# Fitting a Nanobody to a VOC Family Protein

This site on a VOC family protein from Bacteroidota poses a mixed chemical problem. Its strands, loops and short helical stretches place nonpolar side chains beside histidines and exposed backbone. A binder must cover the oily surface without leaving buried polar groups short of hydrogen bonds.

Target sequence: MAQINAYLTFAGKCREAMTFYRECLGGELEFIVIEDSPMAGHFPAELQKSILHSSLAKGNLILLATDMTGPDGMVKGNNVSLSVTCDSEAEMNDYFSALSAGGKVTYPLEDFFAGRMGSLVDKFGMYWSVYYDKKSGQ

Starting nanobody sequence: QVQLQESGGGLVQAGGSLRLSCAASAAVSSLDGVGWYRQAPGKERAAAAAAFRFGYRYAADSVKGRFTISRDNAKNTVYLQMNSLKPEDTAVYYCAALKLDLKMNFYWGQGTQVTVSS

Predicted starting complex, target first:
């Protein structure tokens, strides 16, 4: 069965960013550092402390990330955002507040006919939408 | 579980060429890294060449310009093209693969002998 996961590139900021996301969202955070991997011999000395792979998992909430880039480096765009559907209004409020710390709220949390939502850009430049469906909460 | 099987090793004269193949049991397009290690007699296994999903590529200084890694997604095969071979390239060559999702998985092939005679 195919599925889609977010796989984020931070080009040196992966540990900081994923630690921040664990603080915001909770879950189990893992890092694989290049020097600790079987692939360490394939990387130059300056990359040995970089994150080869990281995962944050909390139920169906899954983020994957790396510090690795190709020859064109990392180019940050605005054409993708991560959407989080929360299980409660309290969870939505906590996530929105935490993720927006150091970043920018682009649409404040507001009611609409099916629930509440808001949008933000976090301090690492990642775009988020945070949503709570009042129907599922009842 | 990914299984890797190398082939294409053998005896070759110095200055010659050889192409190693590594057949994978999973689609090579789904692997995050593929590469080749080698172990010369009396030495530790060492990285020779690798290619990673984000375009990062590696070649050891001793093989730069002579070894090229490639893949054929239709055949689920990774190749190591070895040109201008030297006696120092004599080793058992291992194909390796890396798959990253919630955890890291690293797979080795069984190895194929390359012997370069002077």
């Amino acid at each position: 069965m195919a599925q889609i996961n977010a796989y984020l590139t931070f080009a040196g900021k992966c540990r900081e960013a994923m630690t921040f996301y664990r603080e915001c969202l909770g879950g189990e955070l893992e890092f694989i550092v290049i020097e600790d991997s079987p692939m360490a011999g394939h990387f130059p000395a300056e990359l040995q402390k970089s994150i080869l792979h990281s995962s944050l998992a909390k139920g169906n909430l899954i983020l994957l990330a790396t510090d690795m880039t190709g020859p064109d480096g990392m180019v940050k765009g605005n054409n993708v955002s991560l959407s989080v559907t929360c299980d409660s209004e309290a969870e939505m409020n906590d996530y929105f507040s935490a993720l927006s710390a150091g970043g920018k709220v682009t649409y404040p949390l507001e009611d609409f006919f099916a629930g509440r939502m808001g949008s933000l850009v976090d301090k690492f430049g990642m775009y988020w939408s945070v949503y709570y469906d009042k129907k599922s909460g009842q | 579980q990914v299984q890797l099987q190398e082939s294409g090793g053998g005896l070759v004269q110095a200055g010659g060429s050889l192409r190693l193949s590594c057949a994978a049991s999973a689609a090579v397009s789904s692997l995050d890294g593929v590469g080749w290690y080698r172990q010369a007699p009396g030495k530790e296994r060492a990285a020779a060449a690798a290619a990673f999903r984000f375009g990062y590529r590696y070649a050891a200084d001793s093989v730069k310009g002579r070894f090229t890694i490639s893949r054929d997604n239709a055949k689920n095969t990774v190749y190591l093209q070895m040109n201008s071979l030297k006696p120092e390239d004599t080793a058992v060559y291992y194909c390796a693969a890396l798959k990253l999702d919630l955890k890291m998985n690293f797979y080795w092939g069984q190895g194929t002998q390359v012997t370069v005679s002077s």

Every structure and binding outcome described here is computed rather than measured. Residues are numbered sequentially along each chain, without an antibody numbering scheme, and all mutations are in the binder. Initially, its CDR2 loop and nearby framework surround target His42, while CDR3 reaches target Pro38, Met39 and the strand bearing His53.

## Trial 1: Positions 58 and 104

Mutating tyrosine 58 to asparagine and methionine 104 to valine is computed to be favorable. In CDR2, Asn58 preserves contact with target His42 and adds a hydrogen bond to its backbone. In CDR3, Val104 still meets target Ile32 but trades Pro38 for His53. Either mutation could supply the gain, and both are kept.

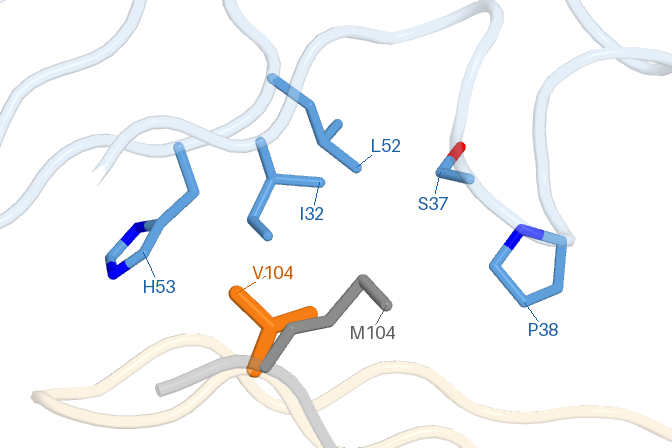
Methionine 104 (gray) to valine (orange), with target Ile32, Pro38 and His53 in blue. Each close-up shows one of several predicted models, with close polar atoms joined by dashes; the text counts only contacts that most of the models share.

## Trial 2: Positions 53 and 100

Changing arginine 53 to aspartate and leucine 100 to tyrosine is expected to hurt. Both original residues touch target Tyr7, and Leu100 also meets target His53. The mutant cannot be placed reliably, so contacts cannot show whether the reversed charge or the larger ring is responsible. Neither is retained.

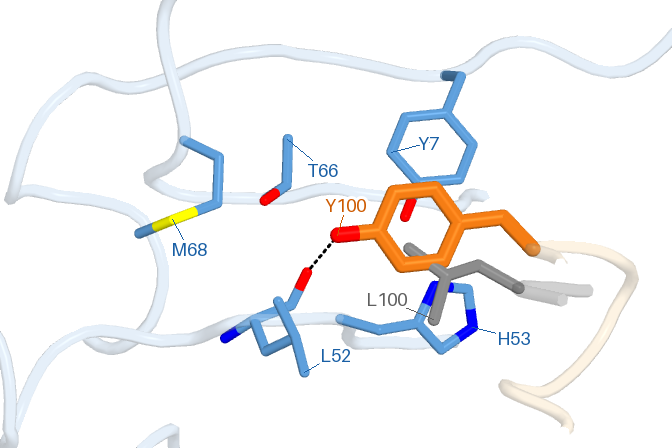
Leucine 100 to tyrosine, with target Tyr7, Leu52 and His53.

## Trial 3: Position 106

With phenylalanine 106 to tyrosine, the modelled interaction gets stronger. This CDR3 ring stays against target Pro38 and Met39 but leaves Ser37, while binder Phe52 loses contact with target His42. The added hydroxyl has no evident partner, so the contacts leave the gain unexplained. Tyr106 joins the best design so far.

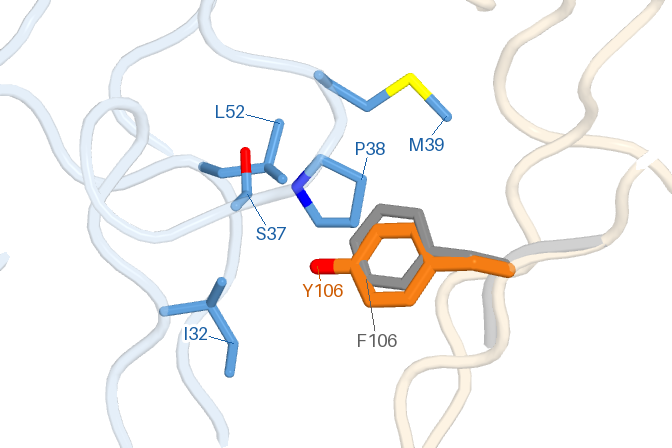
Phenylalanine 106 to tyrosine, beside target Ser37, Pro38 and Met39.

## Trial 4: Positions 56 and 106

Mutating tyrosine 56 to glutamate and tyrosine 106 to phenylalanine is computed to be strongly unfavorable. In CDR2, Tyr56 hydrogen-bonds to the target's His42 backbone and rests against its Phe43 and Leu47. Glutamate, poorly suited to those nonpolar groups, only grazes the target loop around Gly70. Binder Lys103 also loses its salt bridge to target Glu30. Because Phe106 undoes the previous gain, both mutations may contribute, and both are dropped.

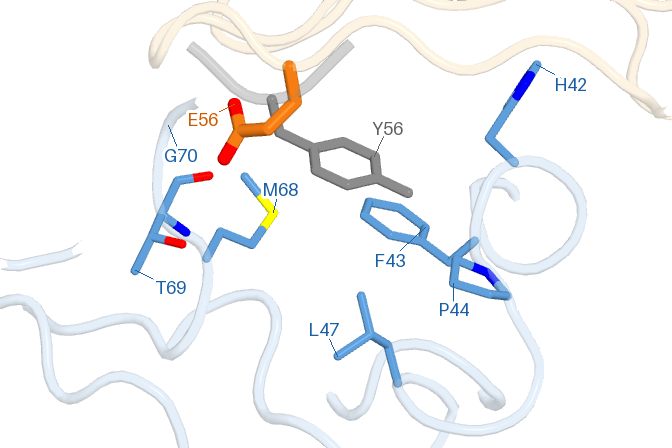
Tyrosine 56 to glutamate, with target His42, Phe43, Leu47 and Gly70.

## Trial 5: Positions 100 and 104

After leucine 100 to lysine and valine 104 to isoleucine, the modelled interaction gets weaker. Lys100 adds hydrogen bonds to the target's Tyr7 and Leu52 backbone, and Ile104 reaches target Ile32 and Leu52. However, binder Phe54 loses target Tyr7 and Thr66. That loss, or the cost of partly burying a charge, may outweigh the additions. Leu100 and Val104 stay.

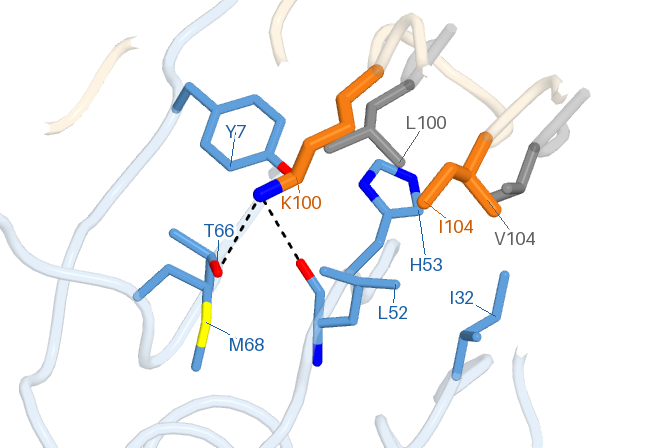
Leucine 100 to lysine and valine 104 to isoleucine, with target Tyr7, Ile32, Leu52 and His53.

## Trial 6: Position 101

Changing aspartate 101 to tryptophan is expected to help. The backbone at this CDR3 position keeps its hydrogen bond to target His53, while the indole now covers target Asn5, Ile62 and Leu64. Binder Leu102 also gains contact with target Ala57. Burying this largely nonpolar patch probably explains the benefit, and Trp101 is adopted.

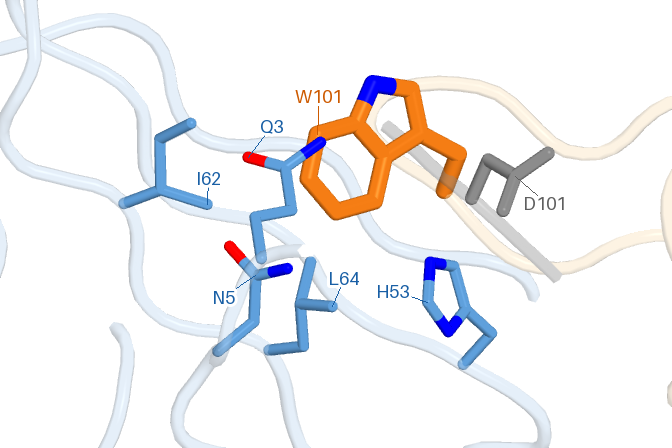
Aspartate 101 to tryptophan, with target Asn5, His53, Ile62 and Leu64.

## Trial 7: Positions 35 and 55

Together, glycine 35 to leucine and glycine 55 to serine make the modelled interaction much weaker. In CDR1, Leu35 presses against target Met39 and His42, which glycine scarcely reaches, while Ser55 in CDR2 remains peripheral. Binder Tyr37 loses target Met39, and binder Phe54 loses target Tyr7 and Thr66. Crowding by leucine or reduced loop flexibility could be responsible. Both glycines remain.

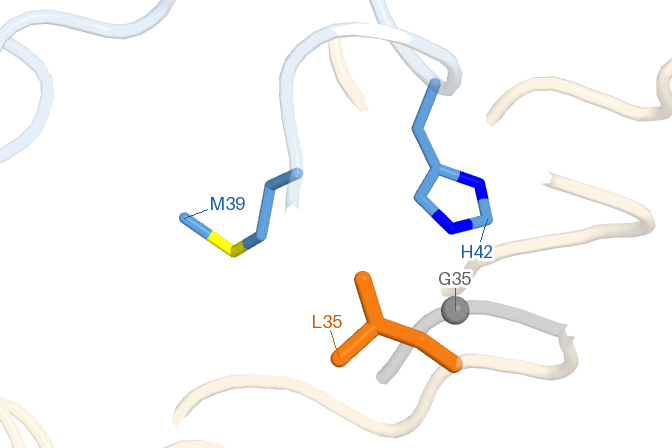
Glycine 35 to leucine, beside target Met39 and His42.

## Trial 8: Position 101

Mutating tryptophan 101 to threonine is computed to be unfavorable. The backbone hydrogen bond to target His53 survives, but contacts with target Asn5, Ile62 and Leu64 vanish. Threonine, like aspartate, appears too short to cover this patch, so tryptophan stays.

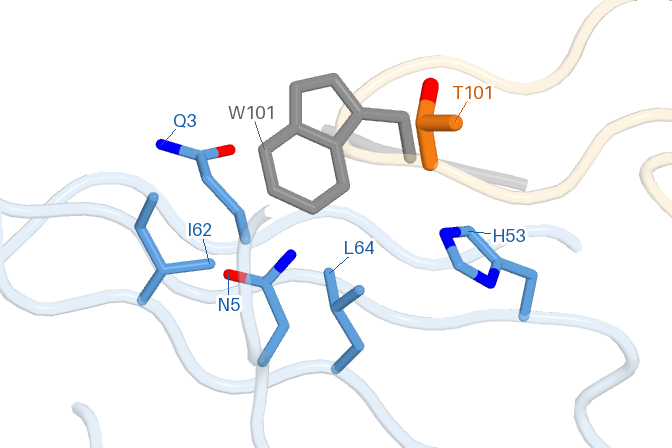
Tryptophan 101 to threonine, with target Asn5, Ile62 and Leu64.

## Trial 9: Position 56

Changing tyrosine 56 to leucine is expected to hurt greatly. Leucine still touches target Phe43 but gives up Leu47, Met68 and the hydrogen bond to the His42 backbone. Alongside the glutamate result, this suggests a need for both tyrosine's ring and its hydroxyl. Tyr56 is retained.

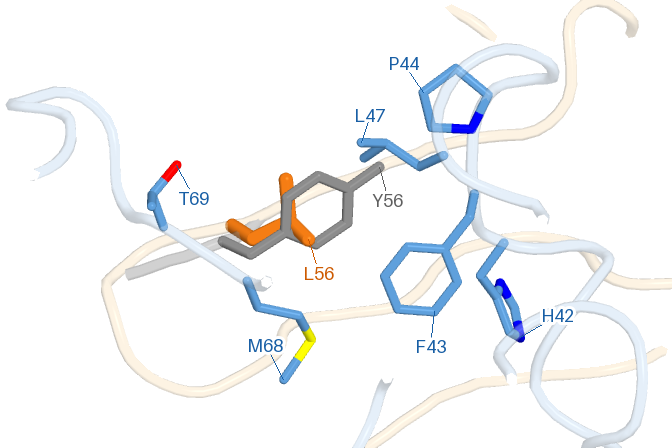
Tyrosine 56 to leucine, with target His42, Phe43, Leu47 and Met68.

## Trial 10: Position 106

With tyrosine 106 to leucine, the modelled interaction gets far weaker. Both residues touch target Pro38, so the contacts do not explain the difference. A flat aromatic face may fit against proline better than a branched chain does. The mutation is discarded.

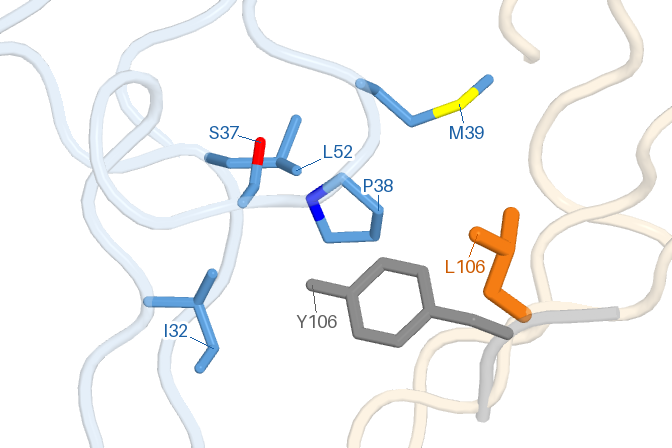
Tyrosine 106 to leucine, near target Pro38 and Met39.

## Trial 11: Positions 35 and 53

Combining glycine 35 to serine with arginine 53 to proline is computed to be favorable. Ser35 touches and hydrogen-bonds to target His42, suggesting that a small polar group fits where leucine may crowd. Binder Phe52 also regains that histidine. Pro53, like the arginine it replaces, makes little contact, though it may stiffen CDR2. Their contributions cannot be separated, and both enter the best design so far.

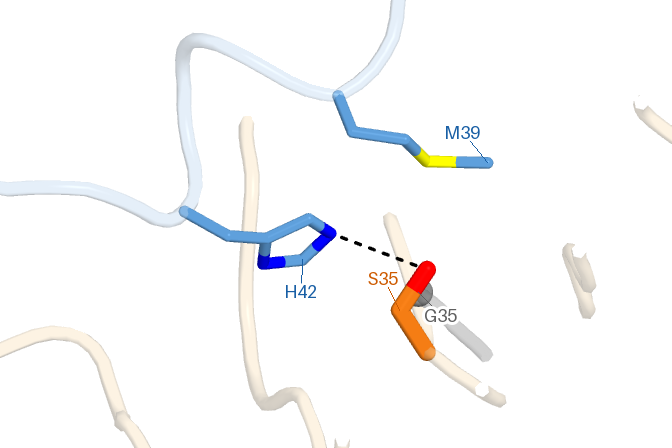
Glycine 35 to serine, beside target Met39 and His42.

## Trial 12: Positions 100 and 106

Mutating leucine 100 to serine and tyrosine 106 to phenylalanine is expected to hurt severely. The smaller Ser100 keeps target His53 but loses Tyr7, while Phe106 adds target Ser37. Elsewhere, binder Tyr56 loses its hydrogen bond to the target's His42 backbone. Reduced nonpolar coverage and the reversal at 106 may both matter. Neither is kept.

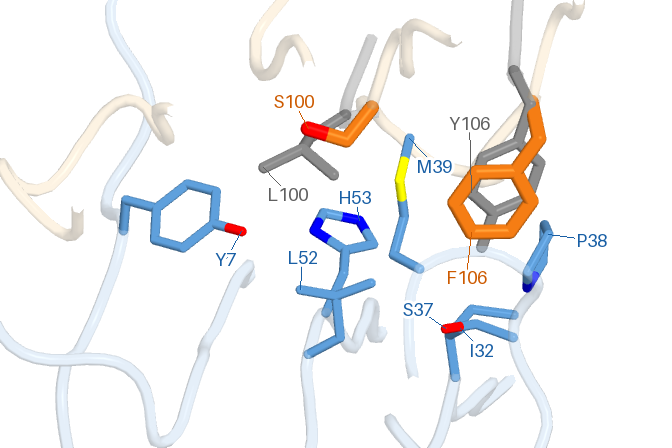
Leucine 100 to serine and tyrosine 106 to phenylalanine, with target Tyr7, Pro38, Met39 and His53.

## Trial 13: Positions 96 and 100

Pairing alanine 96 to isoleucine with leucine 100 to lysine makes the modelled interaction much weaker. At the base of CDR3, Ile96 makes fuller contact with target Met39, and Lys100 again bonds to the target's Tyr7 and Leu52 backbone. Binder Tyr37 shifts a hydrogen bond from target His42 to the Gly41 backbone. Crowding and charge burial are both plausible causes, and the pair is dropped.

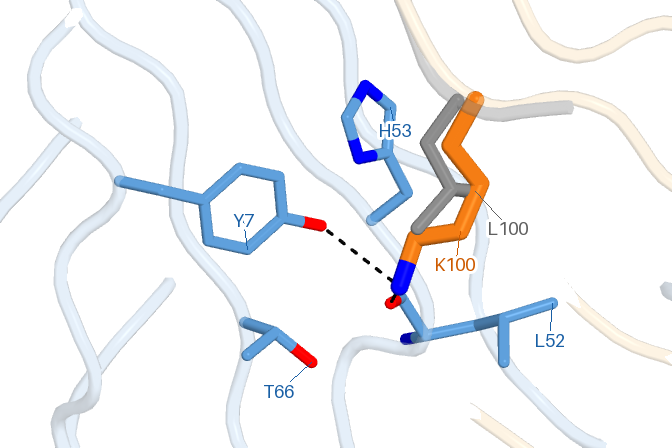
Leucine 100 to lysine, with target Tyr7, Leu52 and His53.

## Trial 14: Position 54

Changing phenylalanine 54 to alanine is computed to be roughly neutral. Alanine loses target Tyr7 and Thr66 but retains Met68 and the hydrogen bond between its backbone and that of target Gly70. Binder Pro53 now meets target Tyr7, perhaps compensating for the missing ring. With no clear gain, Phe54 stays.

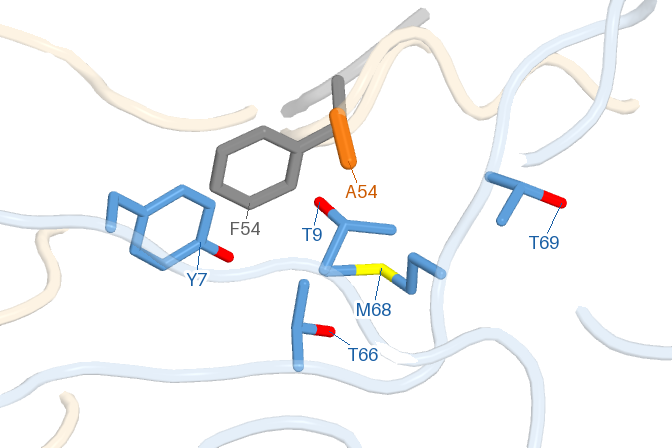
Phenylalanine 54 to alanine, with target Tyr7, Thr66 and Met68.

## Trial 15: Position 104

Mutating valine 104 to leucine is computed to be unfavorable. The longer side chain leaves target His53 for Ile32, Pro38 and Met39. Binder Ser35 loses its hydrogen bond to target His42, and binder Leu100 loses target Tyr7, suggesting that the extra reach disturbs the wider fit. Valine is retained.

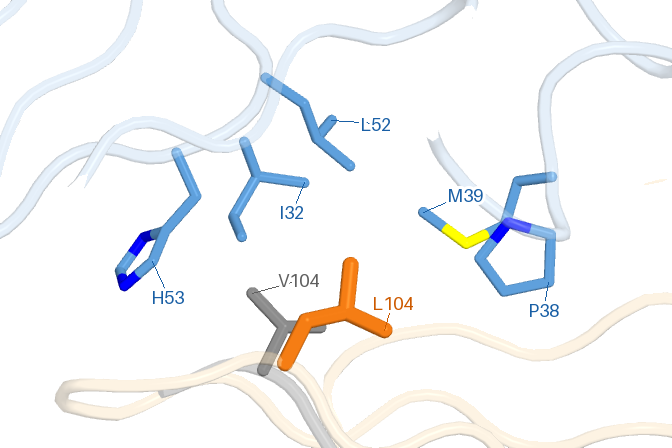
Valine 104 to leucine, with target Ile32, Pro38, Met39 and His53.

## The final design

The best design overall comes from trial 11, and its predicted interaction is far more favorable than that of the starting nanobody. It carries Ser35, Pro53, Asn58, Trp101, Val104 and Tyr106, and its interface is modelled with confidence.

Final sequence: QVQLQESGGGLVQAGGSLRLSCAASAAVSSLDGVSWYRQAPGKERAAAAAAFPFGYRNAADSVKGRFTISRDNAKNTVYLQMNSLKPEDTAVYYCAALKLWLKVNYYWGQGTQVTVSS

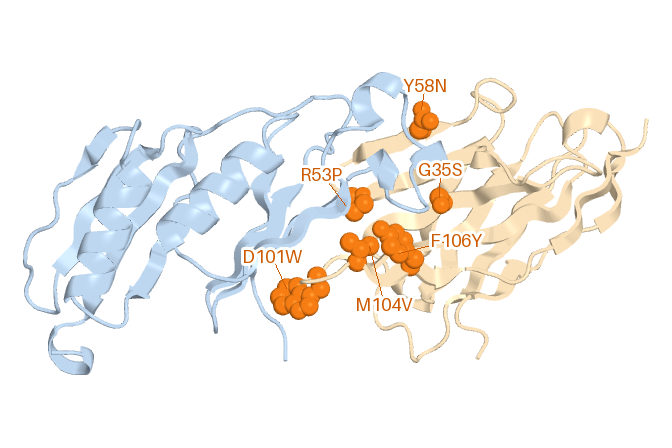
The final complex, with the target pale blue, the binder pale orange and side chains that differ from the start as orange spheres.

## What this target wants from a binder

The predictions favor enclosing target His42 with aromatic rings and hydrogen-bonding groups. Binder Tyr56 has the clearest support, and Tyr37 and Phe52 make contacts but are untested. The small polar Ser35 and Asn58 fit this pattern, although each arrives with another mutation.

Along the target's strands, the models favor backbone hydrogen bonds from binder residues 101 and 102, with a large aromatic side chain at 101 covering target Ile62 and Leu64. They also prefer a compact valine at 104 and a tyrosine at 106 against target Pro38 and Met39. Leucine appears suitable at 100, on evidence from paired mutations only, whereas the ring at 54 seems dispensable.

The predictions argue against removing the rings at 56, 101 or 106 and against lengthening residue 104. Less certainly, they discourage bulk at 35 or 96 and polar or charged replacements at 100, even when these create new contacts.